Q: A proline sits in a helix of the target, a C-type lectin LmsL-like protein from Gekkota, flanked by a phenylalanine and a lysine. How does a 64-residue minibinder meet it?

The target sequence is: MTLFAGLFFCLLGSLLSSSWAEAAPQPELQAGTHCPFNTHSIKEGNAWYCYELYERPRSFPKAEVVCQQNRNGGHLASITSKKQTESIGGYISEISKEKARVWIGLYREQNSDLVRGWRWTDGSFFDYKNWVKGEPNNAGGDEFCVELTAESGFERWNDVSCSSEKSFLCRWRVL

The starting binder is: MRIEGYNFEILNRPTFWREDDDTWIQFRARDVDDDGRRRDSDDRYLVFISFDPDGNYSLLRFKA

Folding the sequences together gives this model.
Amino acid sequence: MTLFAGLFFCLLGSLLSSSWAEAAPQPELQAGTHCPFNTHSIKEGNAWYCYELYERPRSFPKAEVVCQQNRNGGHLASITSKKQTESIGGYISEISKEKARVWIGLYREQNSDLVRGWRWTDGSFFDYKNWVKGEPNNAGGDEFCVELTAESGFERWNDVSCSSEKSFLCRWRVL
Amino acid sequence: MRIEGYNFEILNRPTFWREDDDTWIQFRARDVDDDGRRRDSDDRYLVFISFDPDGNYSLLRFKA
């Protein structure tokens, strides 16, 4: 009774006014960001972005839905510079357990030419390209969505069917 | 076709697949008015619709 009451009061006391009880673990913060544990941060212009790899296999549209639902302003990642390419490739190579290919947020309408009709799901401007040699080739006419290849260290792009299930990379802006 | 207040003209043969318990459909589309006429914009979309076993659906469309 006394020991149990002392434990209960100690817990209540730490909620009320104890300074040591208010020293709950601080979340680890990266410099200049508020990205969660086990995510990756990149400064892009004047803003910080967080990146998170998901390894439950999903089709492209399901992966995009997951990114939008799990993070405010989240989308499948856009990649618009060599800096992002190298940083993202290093992150995925370090943490991936499955080594599966990875969805990014690039898509195309069927029958568009290979120069036009590429768009990022997050609305980023499309001009940077990092295709695997010989891609995009629109083999079979149904390759509308874009993956990072594992054999390129997750740096090079390949067009594939949007229904293919694989790992995916979400990106969102830090406020 | 009308879903979530959109009227679509489907521009290709839809693709279907199963993912977990859901059914997905993918097609190209453009907007039409309530009479099925093309709008002034020639905007086109890549459209994905999912259906769960209870008949609930979600729509995701991208300007394409």

A: The binder's Trp17, Trp24, Phe48 and Leu60 reach from its strands to surround that proline, Pro61, while other residues meet the target's loops. All structures here are predicted, and every outcome is computed from them rather than measured.

Q: The first candidate changes the binder's Glu19 to Gln, Trp24 to Val, Arg28 to Ser and Lys63 to Tyr. What happens?

A: It ranks far worse than the start, which remains the parent sequence. Val24 only grazes the target's Pro61 and Lys62, which Trp24 covers. The pose shifts, and the binder's Asp20 loses its salt bridge to Arg56. No single change can be blamed from this candidate alone.

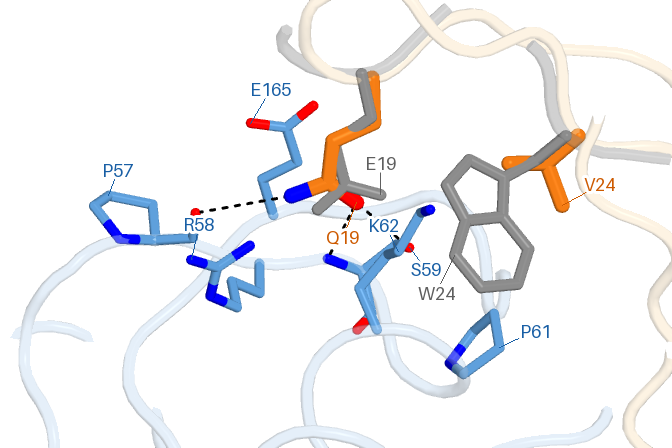
Glu19 to Gln and Trp24 to Val near the target's Ser59, Pro61 and Lys62, with old side chains gray, new ones orange and target residues blue. Only one of the repeated predictions is pictured each time, with dashes for its possible hydrogen bonds; the text goes by what most predictions agree on, which may be fewer bonds.

Q: What about Phe48 to Leu?

A: This is predicted to be strongly deleterious. Phe48 lies against the target's Phe60, Pro61 and Cys162, whereas the leucine version cannot be placed reliably. This hydrophobic patch probably needs the broad ring.

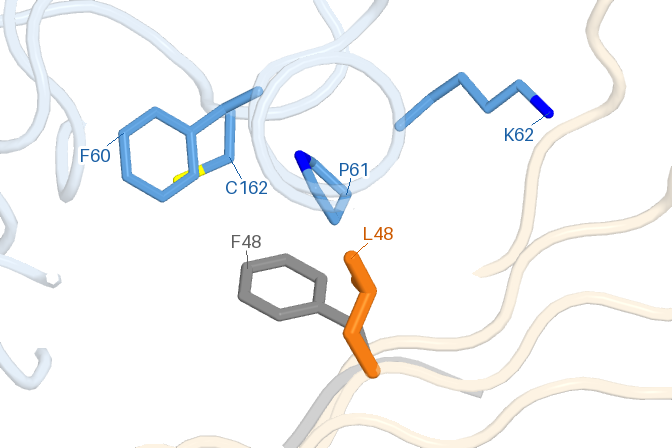
Phe48 to Leu, laid onto the parent's pose, beside the target's Phe60, Pro61 and Cys162.

Q: And Arg28 to Ser alone?

A: It ranks better and becomes the parent sequence. Arg28 simply rests against the target's Gln110; serine hydrogen-bonds to that residue's backbone and to Glu109. The pose shifts, and the binder's Arg44 gains a salt bridge to Glu109. A small polar side chain seems to let this loop settle against the binder.

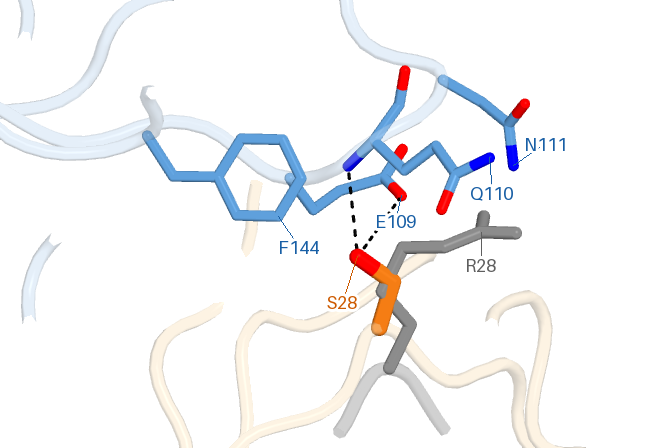
Arg28 to Ser beside the target's Glu109 and Gln110.

Q: How does Gln26 to Leu fare?

A: The candidate ranks worse. Both side chains touch the target's Cys162, but the binder's Arg44 loses contact with Asn111, and its Leu46 with Phe144. Added hydrophobicity apparently does not make up for disturbing the neighbors.

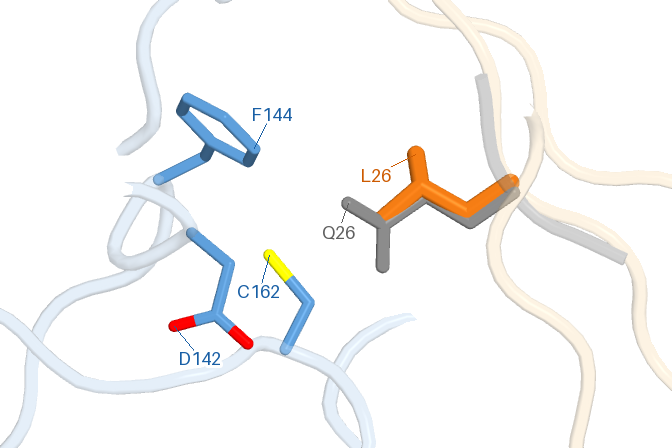
Gln26 to Leu near the target's Phe144 and Cys162.

Q: What does Thr15 to Lys do?

A: It is predicted to be neutral and is not kept. Thr15 has no consistent partner, while lysine forms a salt bridge with the target's Asp142 and hydrogen bonds with Ser161 and Ser163. Exposed polar contacts may barely repay the water they displace.

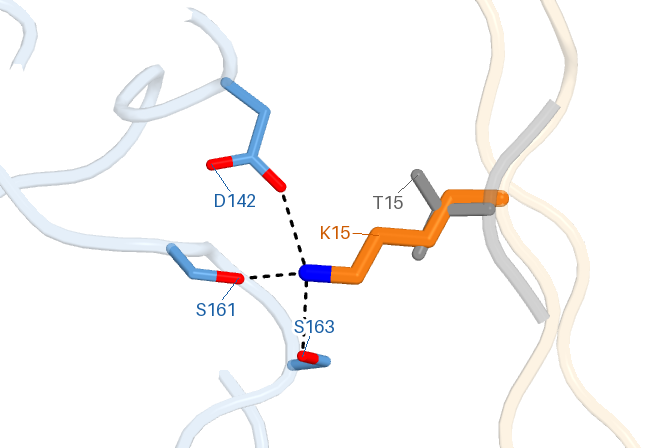
Thr15 to Lys with the target's Asp142, Ser161 and Ser163.

Q: Suppose Asn12 goes to Ile, Tyr45 to Lys, Leu60 to Gly and Lys63 to Leu?

A: Together they rank far worse. Ile12 lacks asparagine's hydrogen bond to the target's Gln110, Gly60 gives up leucine's contact with Pro61 and Val65, and position 63 loses its backbone hydrogen bond to Tyr107. The binder's Ser28 also loses its hydrogen bonds. Any of these losses could contribute.

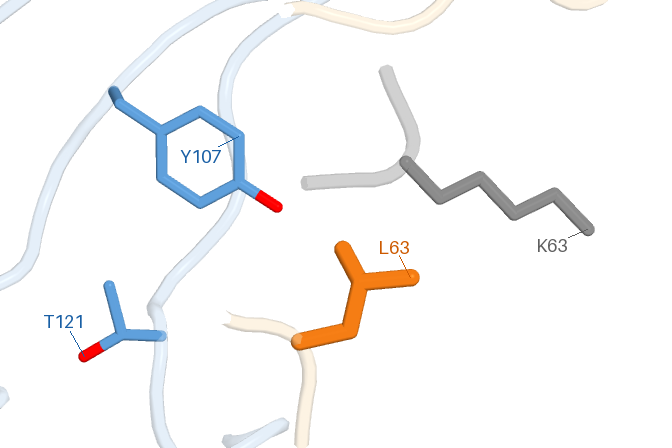
Lys63 to Leu near the target's Tyr107 and Thr121, with the old binder laid onto the new pose.

Q: What about Ser28 to Asp?

A: The change is predicted to be deleterious. Aspartate keeps the hydrogen bond to the backbone of the target's Gln110, but replaces the one to Glu109 with a close pairing of negative charges. Repulsion is the likely cost.

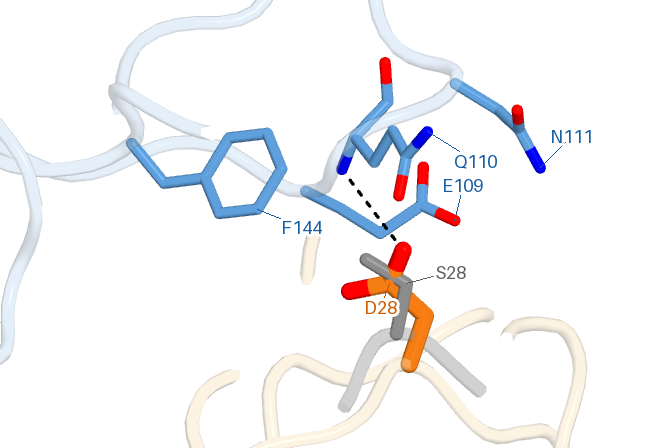
Ser28 to Asp beside the target's Glu109 and Gln110.

Q: And Thr15 to Glu?

A: It ranks about level with the parent sequence, which stays. Unlike threonine, glutamate comes near the target's Asp142, a like charge. Since either charge is tolerated here, the position seems to matter little on its own.

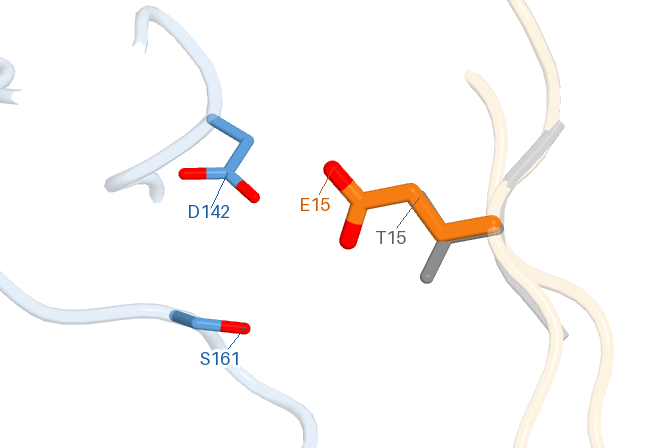
Thr15 to Glu near the target's Asp142 and Ser161.

Q: How does Lys63 to Pro do?

A: The prediction is neutral, so it is not adopted. The hydrogen bond to the target's Tyr107 comes from the binder's backbone, and proline preserves it. The lysine side chain looks dispensable.

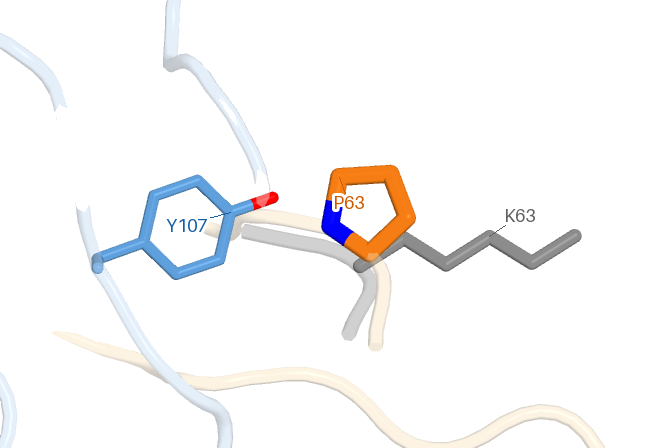
Lys63 to Pro beside the target's Tyr107.

Q: What happens with Trp17 to Tyr?

A: That ranks worse. Tyrosine still touches the target's Ser59 and Ser163 but misses Pro61, and the binder's Trp24 loses contact with Lys62. Tryptophan's larger ring system probably spans this surface better.

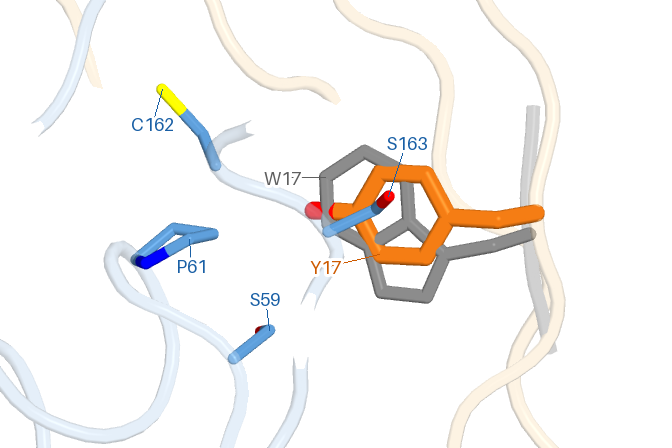
Trp17 to Tyr with the target's Ser59, Pro61 and Ser163.

Q: And Glu19 to Thr?

A: It is predicted to be strongly deleterious. Glu19 hydrogen-bonds to the side chain and backbone of the target's Ser59 and lies against Arg58, Lys62 and Glu165. Threonine, presumably too short, retains only the Glu165 contact.

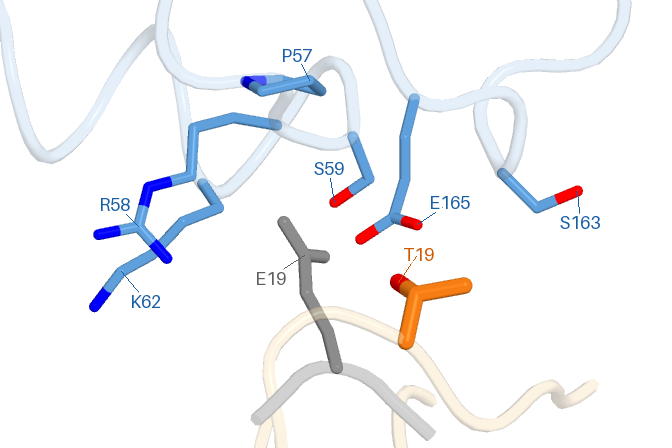
Glu19 to Thr near the target's Arg58, Ser59, Lys62 and Glu165.

Q: What about Glu19 to Gln by itself?

A: This candidate ranks far worse. Glutamine keeps the hydrogen bonds to the target's Ser59 and removes the like charge beside Glu165, though it loses the Lys62 contact. The contacts hardly explain so large a drop. Glutamate's charge may suit the nearby Arg58 and Lys62, or be a stronger hydrogen-bond acceptor for Ser59.

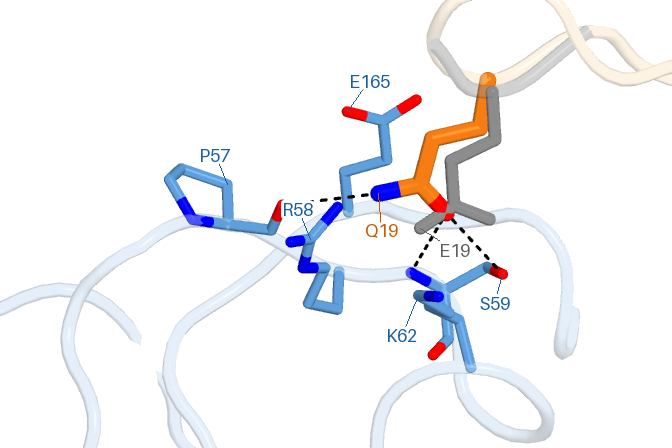
Glu19 to Gln near the target's Pro57, Arg58, Ser59 and Lys62.

Q: How does Phe62 to His fare?

A: A strongly deleterious effect is predicted. Histidine still meets the target's Tyr107 and Thr121 but loses phenylalanine's contact with Glu64. Its polar ring may fit poorly on a surface that prefers hydrocarbon.

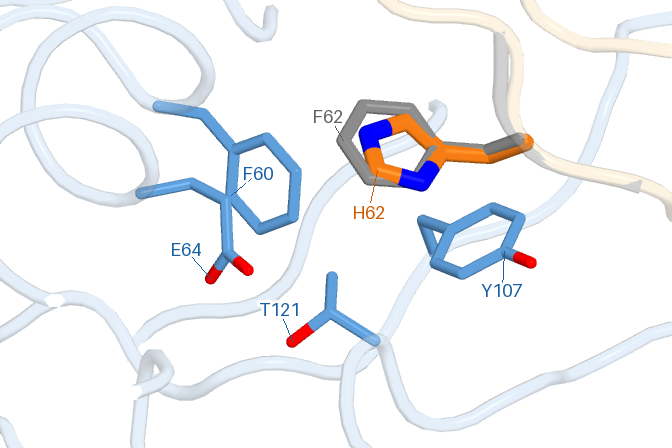
Phe62 to His with the target's Glu64, Tyr107 and Thr121.

Q: And Glu19 to Leu?

A: It ranks far worse, and no trustworthy pose emerges. Leucine has neither glutamate's charge nor a group able to hydrogen-bond to the target's Ser59, which plausibly removes an anchor.

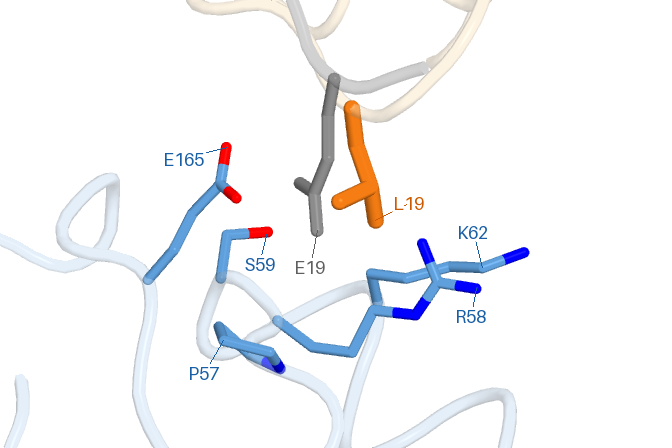
Glu19 to Leu, laid onto the parent's pose, near the target's Arg58, Ser59 and Lys62.

Q: What comes of combining Thr15 to Lys, Arg61 to Ala, Phe62 to Leu and Lys63 to Pro?

A: The combination is predicted to be beneficial and becomes the parent sequence. Lys15 again engages the target's Asp142, Ser161 and Ser163, and Pro63 keeps the backbone bond to Tyr107. Leu62 trades Glu64 for hydrophobic Phe60 while still touching Tyr107 and Thr121. Binder position 61 has no regular partner either way. Lys15 and Pro63 are each neutral alone, but the other changes are never tested separately, so the credit stays shared.

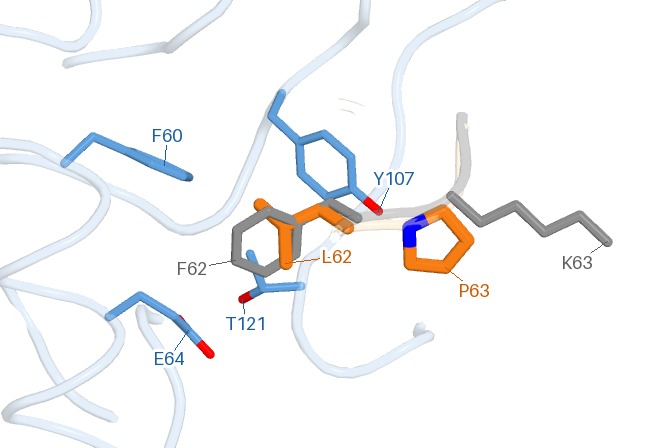
Phe62 to Leu and Lys63 to Pro with the target's Phe60, Glu64, Tyr107 and Thr121.

Q: What does Ser50 to Arg do?

A: It is predicted to be neutral and is left out. Neither side chain makes lasting contact with the target, which fits the unchanged outcome.

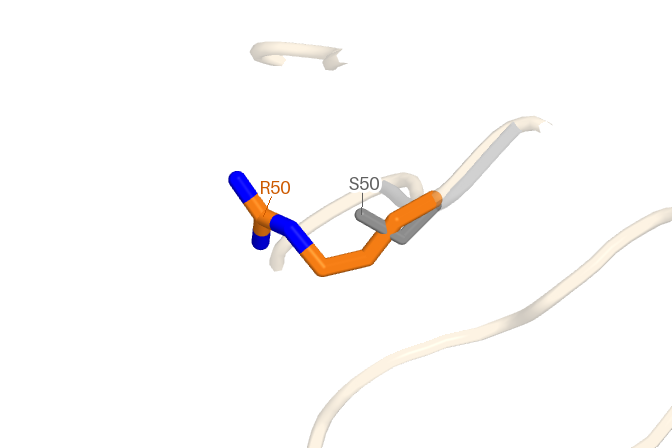
Ser50 to Arg, with no target residue close enough to be drawn.

Q: Suppose Leu11 goes to His, Glu19 to Arg, Gln26 to Glu and Arg44 to Thr?

A: The set ranks far worse. Arg19 gives up the hydrogen bonds to the target's Ser59 for one to the Ser163 backbone, Glu26 brings a like charge near Asp142, and Thr44 loses the Glu109 salt bridge. The pose also shifts. Losing Glu19 is costly elsewhere, but its share here is unknown.

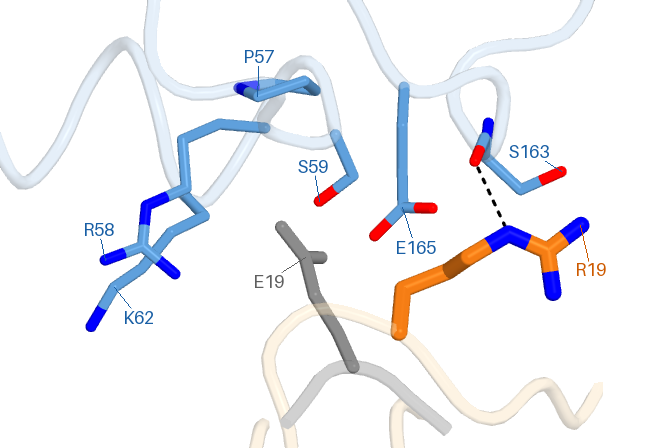
Glu19 to Arg near the target's Ser59, Ser163 and Glu165.

Q: What about Ser28 to Val, Leu62 to Phe, Pro63 to Lys and Ala64 to Val?

A: These are predicted to be strongly deleterious together. Val28 loses serine's hydrogen bonds to the target's Glu109 and Gln110, and Val64 lacks alanine's backbone bond to Arg119. The pose moves, and the binder's Phe48 loses Phe60. Phe62 and Lys63 both occur in earlier parent sequences, so the valines are suspects, though neither is isolated.

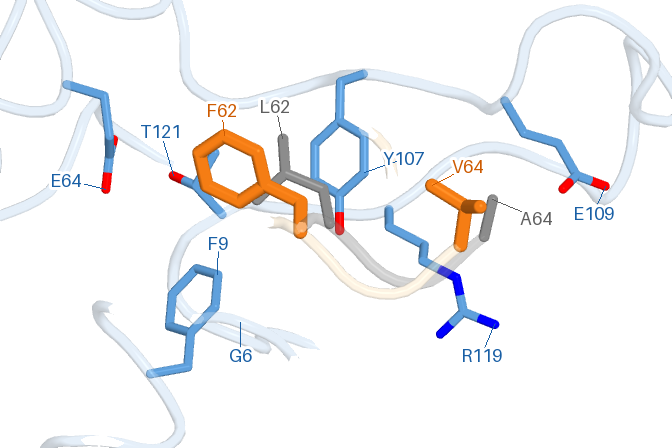
Leu62 to Phe and Ala64 to Val near the target's Tyr107, Glu109, Arg119 and Thr121.

Q: And Leu59 to Arg?

A: It ranks worse. Neither side chain steadily touches the target, so direct contacts do not explain this. The binder's Leu46 does lose the target's Phe144, which may reflect an effect on the binder's own fold.

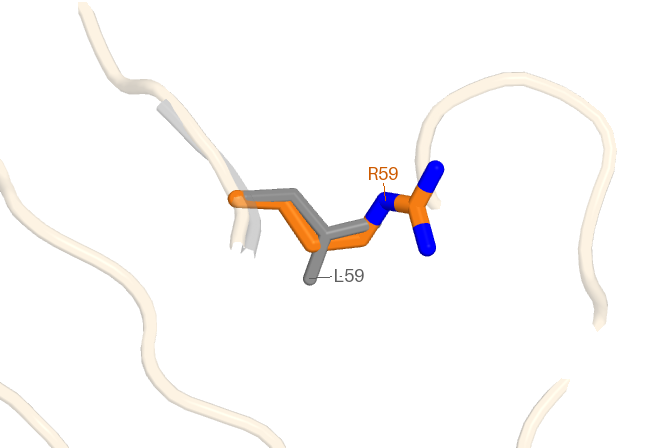
Leu59 to Arg, with no target residue close enough to be drawn.

Q: Which design comes out best overall?

A: The one carrying Thr15 to Lys, Arg28 to Ser, Arg61 to Ala, Phe62 to Leu and Lys63 to Pro. It ranks far better than the start, and its interface is predicted with confidence.

Its sequence is: MRIEGYNFEILNRPKFWREDDDTWIQFSARDVDDDGRRRDSDDRYLVFISFDPDGNYSLLALPA

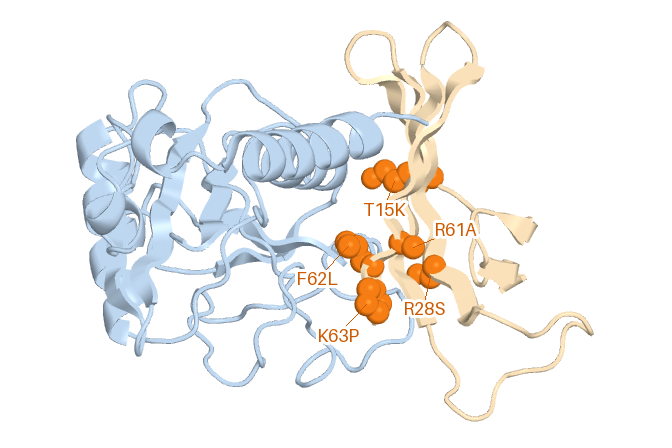
The whole final complex, with the target pale blue, the binder pale orange and the side chains that differ from the start as orange spheres.

Q: What does this target want from a binder?

A: The predictions favor large hydrophobic side chains around the target's Phe60 and Pro61, especially the binder's Trp17 and Phe48, accompanied by Trp24 and Leu60. They strongly favor glutamate at binder position 19, facing the target's Ser59, with Asp20 pairing with Arg56 and Arg58.

At the target's Glu109 and Gln110, they favor a small, uncharged hydrogen-bonding residue, the binder's Ser28, with Arg44 supplying a salt bridge. Binder position 62 does well with leucine or phenylalanine against Tyr107 and Thr121. Position 63 contributes through its backbone, and positions 15 and 50 tolerate the charges tried.

The predictions argue against shrinking the rings at binder positions 17 and 48, replacing Glu19 even with glutamine, and placing an acid at 28, histidine at 62, leucine at 26 or arginine at 59.